# Fitting an antibody to the helices of a DUF1871 protein

Acidic side chains lie close to exposed hydrophobic ones at this largely helical site on a DUF1871 family protein from Bacteroides intestinalis. A binder faces the problem of covering greasy surface while compensating any charges it takes out of water.

Target sequence: MNDVKKTFDTINKIVADWDPLGVGETIAEDEYAGYIPEIIQVMKNDQSLFEYLSQILANELGSGFDSTDMKHVEGLKSICDKIIRAYMEI

Starting antibody Fv: VH: QVQLQQSGAELVKPGASVKLSCKASGYIFLNYAMNWVRQRPEQGLEWIGWILPVNGRTQYNEKFKGKATLTTDTSSSTAYMQLSRLTSEDSAVYFCAREQGKRYLNYWGQGTLVTVSA VL: DIVMTQSPATLSVTPGDRVSLSCRASQSIKHYVHWYQQKSHESPRLLIKYASQLISGIPSRFSGSGSGSDFTLSINSVEPEDVGVYYCQNSETLTTTFGAGTKLELK

Every structure here, and every gain, loss or tie, is computed rather than measured. Antibody residues are marked HC (heavy chain) or LC (light chain) and numbered sequentially along each chain; unmarked residues belong to the target. Each candidate is built from, and compared with, the best design so far.

## Contacts across both chains

HC Tyr32 rests on Pro37, and HC Gly101 makes a backbone-to-backbone hydrogen bond with Gly34. Does binding survive HC Y32F/G101L intact?

Result: No, it is predicted to weaken greatly, and no reliable bound arrangement emerges. Leucine may crowd the close backbone approach that glycine allows, though the lost tyrosine hydroxyl could also matter.

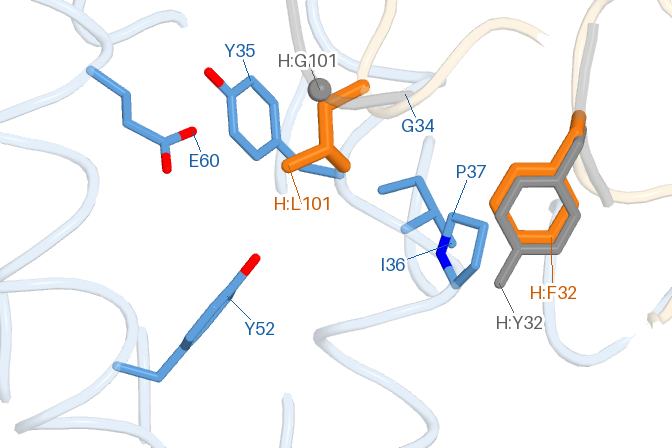
HC Y32F/G101L overlaid on the earlier pose near Gly34 and Pro37, with old side chains gray, new ones orange and target residues blue. Each close-up shows one of several predicted models, with close polar atoms joined by dashes; only those that persist from model to model count as bonds in the text.

HC Arg57 forms salt bridges with Glu29 and Asp30, while LC Tyr32 lies against Leu61 and hydrogen-bonds to its backbone. Statement: HC R57G/LC Y32G would impair recognition of the target. True?

Result: True, predicted recognition is severely impaired. The antibody cannot be placed with confidence, probably because glycine replaces neither the charge nor the ring.

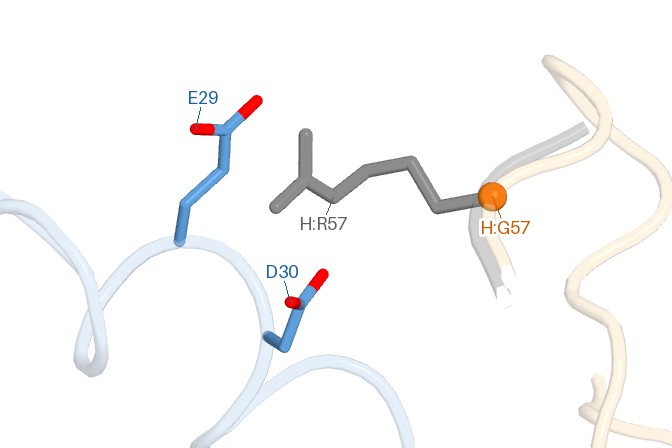
HC R57G overlaid on the earlier pose beside Glu29 and Asp30.

HC Arg103 pairs with the charge of Glu31, and LC Leu94 touches Ile27 and Asp30. Would HC R103A/LC L94F outcompete the best design so far?

Result: No, it is expected to lose badly. Its contacts are uncertain; a missing salt bridge, a bulky phenyl ring or both could be responsible.

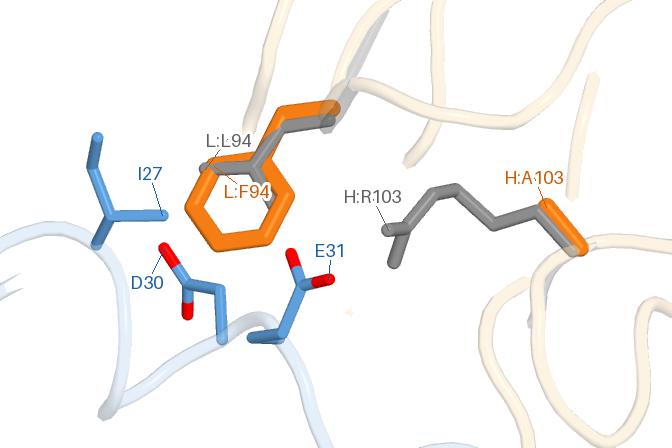
HC R103A/LC L94F overlaid on the earlier pose near Ile27, Asp30 and Glu31.

LC His31 leans on Glu60 and hydrogen-bonds to the backbones of Asn59 and Glu60. Would LC H31Q be a stronger or a weaker candidate for binding?

Result: Stronger, by prediction, and the change is kept. Glutamine retains only the Glu60 backbone bond, while HC Leu30 gains contact with Met1. A flexible amide may fit more comfortably, but the contacts do not clearly explain the gain.

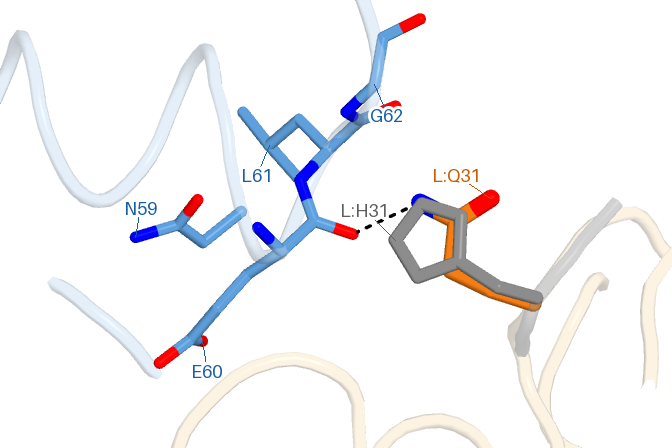
LC H31Q beside Asn59, Glu60, Leu61 and Gly62.

HC Arg57 bridges to Glu29 and Asp30, and LC Leu94 sits against Ile27 and Asp30. Does binding survive HC R57I/LC L94E intact?

Result: No, computed binding drops sharply, with no dependable model of the complex. Removing a positive charge while adding a negative one near Asp30 plausibly turns attraction into repulsion.

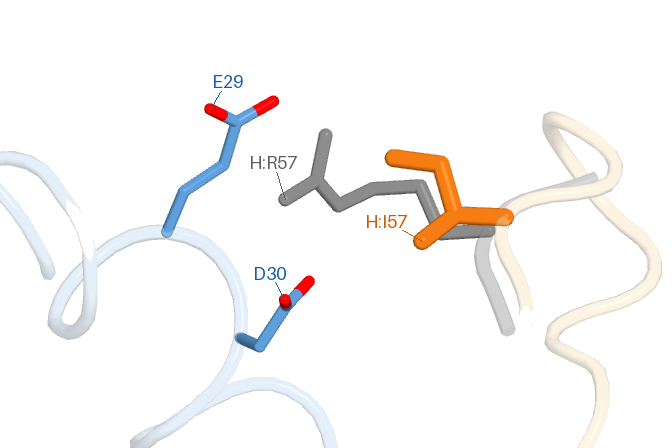
HC R57I overlaid on the earlier pose near Glu29 and Asp30.

## The first HC loop and Pro37

HC Asn31 contacts Phe8 and Pro37. Statement: HC N31W would impair recognition. True?

Result: Not true; modelled recognition improves, and the change carries forward. Tryptophan covers Val4, Phe8, Pro37 and Ile40 and hydrogen-bonds to the Val4 backbone. Spanning this hydrophobic patch with a broad indole ring apparently outweighs the loss of a hydrogen bond between HC Gln100 and Glu38.

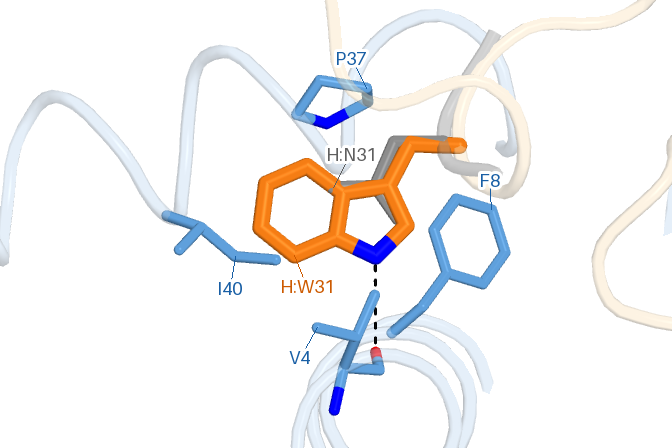
HC N31W among Val4, Phe8, Pro37 and Ile40.

Next door, HC Tyr32 lies against Pro37. Would HC Y32P outcompete the best design so far?

Result: No, it is predicted to fall far behind, with no trustworthy placement. Proline removes the aromatic ring and restricts the backbone, which may distort the loop carrying HC Trp31.

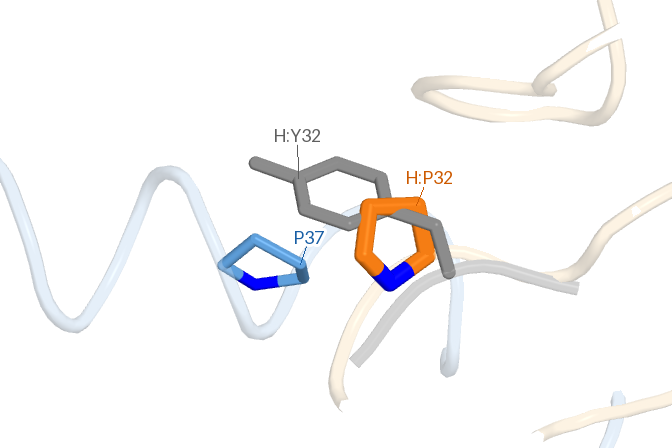
HC Y32P beside Pro37.

## Around Glu60 and Asp30

In the current model, LC Gln31 grazes Asn59, and LC Gln53 grazes Asn59 and Glu60. Would LC Q31G/Q53T be a stronger or a weaker candidate?

Result: Neither; predicted binding is about equal, and both glutamines stay. Neither new residue holds a steady contact, while HC Lys102 gains one with Leu61. These glutamine side chains may contribute little, or the new contact may compensate.

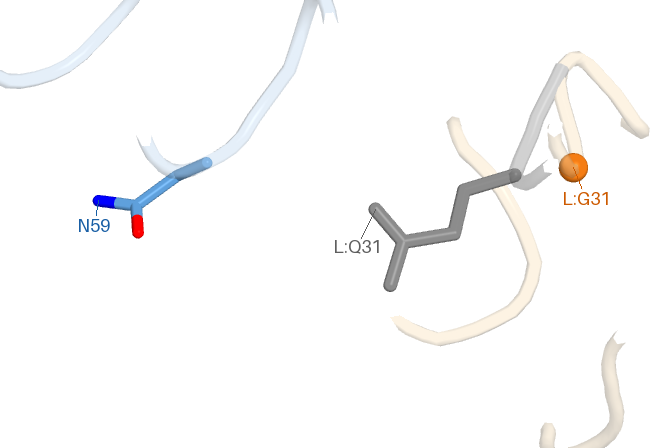
LC Q31G near Asn59.

HC Arg57 lies along Glu29 and Asp30, pairing with both charges. Does binding survive HC R57L intact?

Result: No, it weakens greatly in the prediction. Leucine only brushes Asp30, and the salt bridges are gone. This change isolates the position, suggesting that the acidic pair needs a positive partner that hydrocarbon cannot replace.

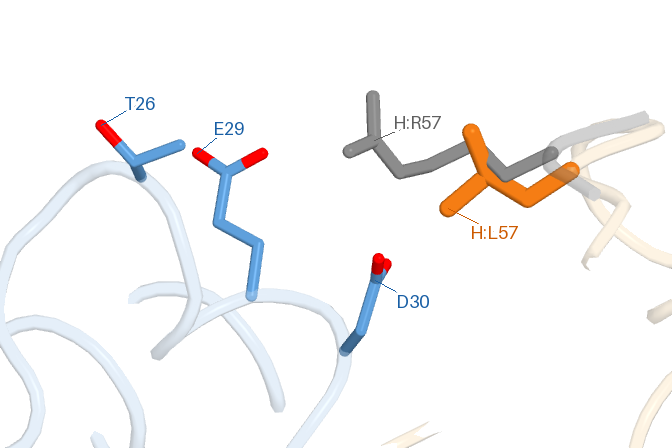
HC R57L with Thr26, Glu29 and Asp30.

LC Tyr50 hydrogen-bonds to Tyr35 and Glu60 and presses against the latter. Statement: LC Y50W would impair recognition. True?

Result: Not true; computed recognition stays about steady, and the change is not adopted. Tryptophan keeps both Glu60 interactions but loses the Tyr35 bond, while HC Lys102 settles against Glu31. Either hydrogen-bonding aromatic seems adequate.

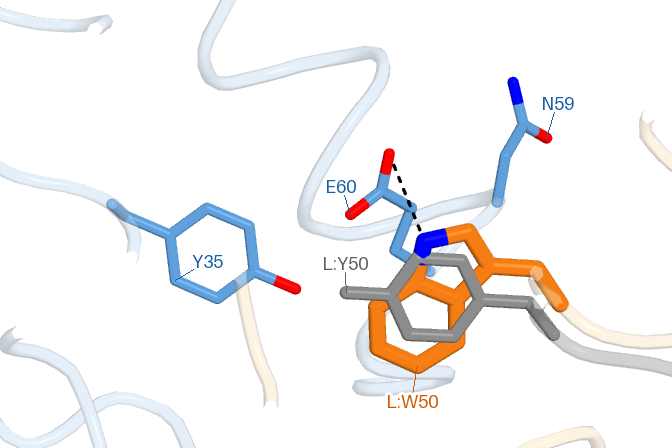
LC Y50W with Tyr35, Asn59 and Glu60.

## The Phe8 and Pro37 surface, and the periphery

HC Leu52 touches Phe8, whereas HC Tyr104 has no lasting target contact. Would HC L52Q/Y104W outcompete the best design so far?

Result: Yes, it is predicted to, and both changes are kept. Glutamine only skims Phe8 and Ala33, tryptophan makes no steady contact, and HC Leu30 now reaches Lys5. The loops may settle more favorably, but the contacts explain little, and neither change can be credited alone.

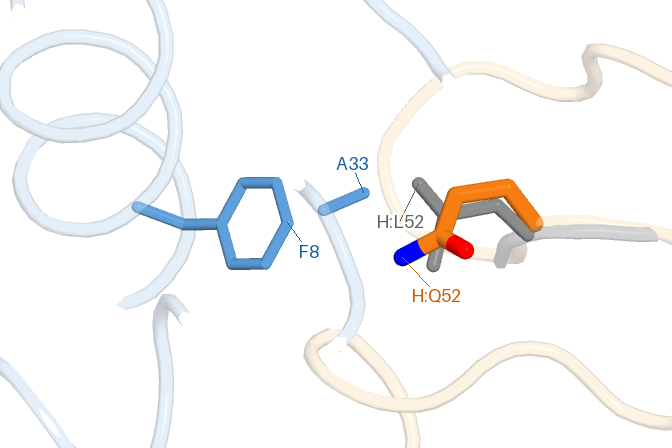
HC L52Q near Phe8 and Ala33.

HC Tyr32 still rests on Pro37. Would HC Y32M be a stronger or a weaker candidate?

Result: Weaker, the prediction suggests. Methionine also touches Pro37, so contact alone seems insufficient. A flat aromatic face may suit the proline ring better than a flexible chain does.

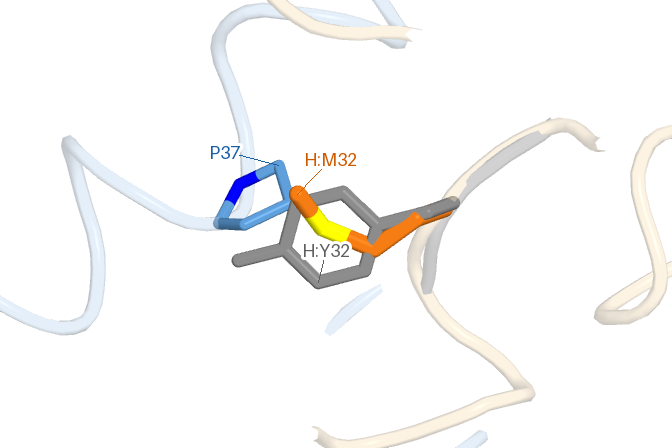
HC Y32M beside Pro37.

LC Thr96 has no persistent contact with the target. Does binding survive LC T96S intact?

Result: Yes, predicted binding is essentially intact. Serine also stays off the target, so the missing methyl group probably matters little. Threonine remains.

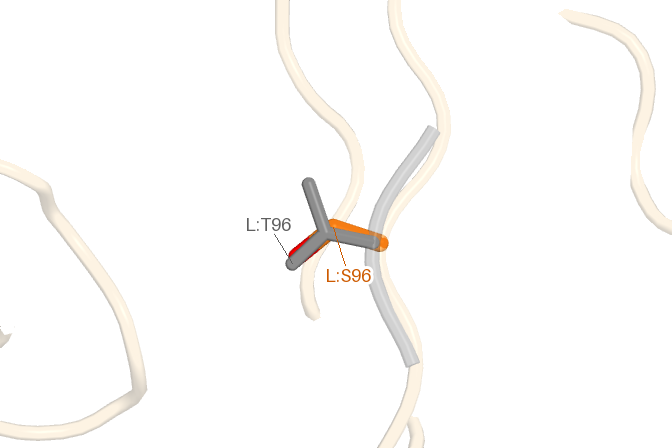
LC T96S, with no target residue close enough to draw.

Neighboring LC Thr95 likewise lacks a steady target contact. Statement: LC T95V would impair recognition. True?

Result: Not true; recognition is expected to hold steady, and the change is set aside. Valine is similar in size and gains no contact, which likely explains the tie.

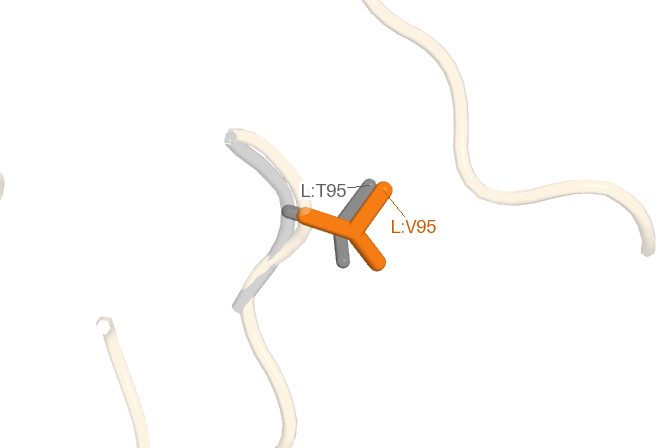
LC T95V, with no target residue near enough to show.

HC Val54 nestles against Lys5 and Phe8, and its backbone hydrogen-bonds to Lys5. Would HC V54K outcompete the best design so far?

Result: No, it is predicted to lose by a wide margin. Lysine keeps the Phe8 contact and gains a salt bridge with Asp9, but gives up Lys5. HC Ile28 gains contact with Val4, while HC Leu30 loses it and HC Arg57 stops packing against Glu29. The new charge pair apparently cannot repay this disturbed fit.

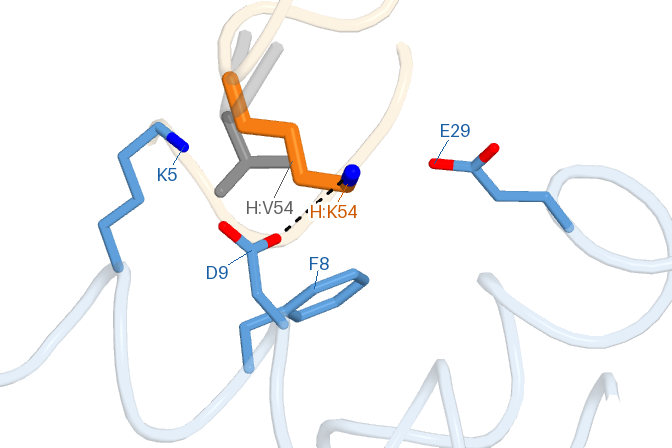
HC V54K with Lys5, Phe8, Asp9 and Glu29.

HC Tyr32 continues to cover Pro37. Would HC Y32R be a stronger or a weaker candidate?

Result: Much weaker, as computed, with no well-defined complex. Although the target is acidic, this spot presents a nonpolar ring, probably a poor partner for a charged side chain.

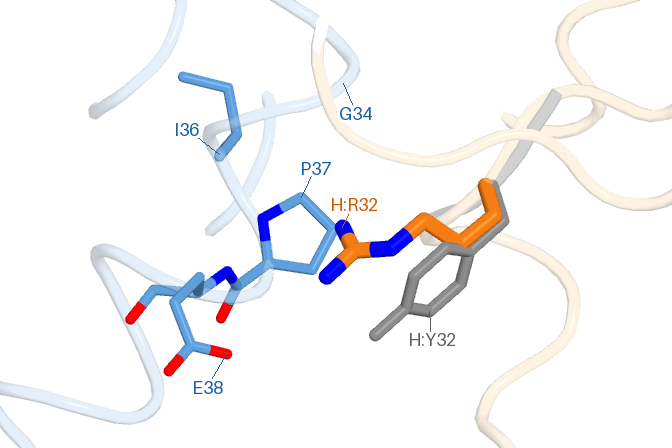
HC Y32R overlaid on the earlier pose near Gly34, Ile36, Pro37 and Glu38.

HC Val54 contacts Phe8 and Lys5, holding the latter through a backbone hydrogen bond. Does binding survive HC V54M intact?

Result: No, modelled binding falls steeply. Methionine touches both residues, but the backbone bond disappears, as does the contact between HC Leu30 and Lys5. As with lysine, a longer side chain may push the loop out of position.

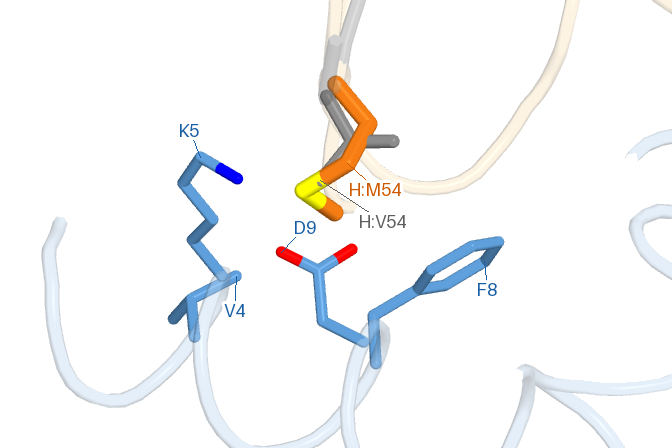
HC V54M with Val4, Lys5, Phe8 and Asp9.

## The whole interface

The best design overall combines HC N31W/L52Q/Y104W with LC H31Q. It is predicted to bind far better than the start, through a confidently modelled interface.

Final sequence: VH: QVQLQQSGAELVKPGASVKLSCKASGYIFLWYAMNWVRQRPEQGLEWIGWIQPVNGRTQYNEKFKGKATLTTDTSSSTAYMQLSRLTSEDSAVYFCAREQGKRWLNYWGQGTLVTVSA VL: DIVMTQSPATLSVTPGDRVSLSCRASQSIKQYVHWYQQKSHESPRLLIKYASQLISGIPSRFSGSGSGSDFTLSINSVEPEDVGVYYCQNSETLTTTFGAGTKLELK

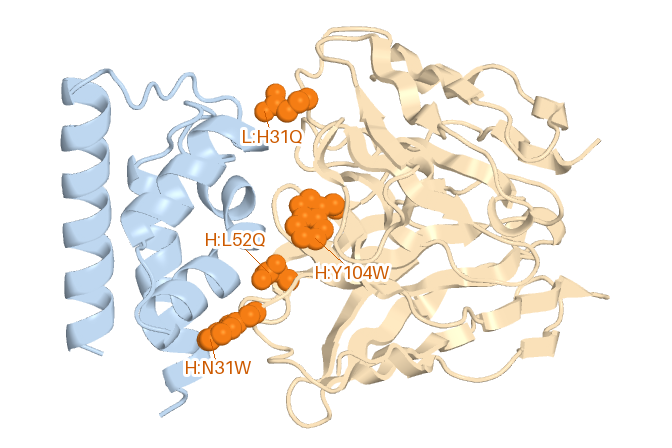
The final complex, with the target pale blue, the antibody pale orange and side chains that differ from the start as orange spheres.

On the hydrophobic surface, the predictions favor broad HC Trp31 across Val4, Phe8, Pro37 and Ile40, aromatic HC Tyr32 on Pro37, and compact HC Val54 with its backbone bonded to Lys5. At Glu29 and Asp30 they favor the positive charge of HC Arg57. HC Gly101, HC Arg103, LC Tyr32 and LC Leu94 look worth preserving, though they are altered only in paired changes.

Near Glu60 there is more latitude: glutamine is preferred to histidine at LC position 31, and tyrosine or tryptophan serves at LC position 50. The predictions argue against neutralizing HC Arg57, lengthening HC Val54, or trading the ring of HC Tyr32 for a nonaromatic side chain.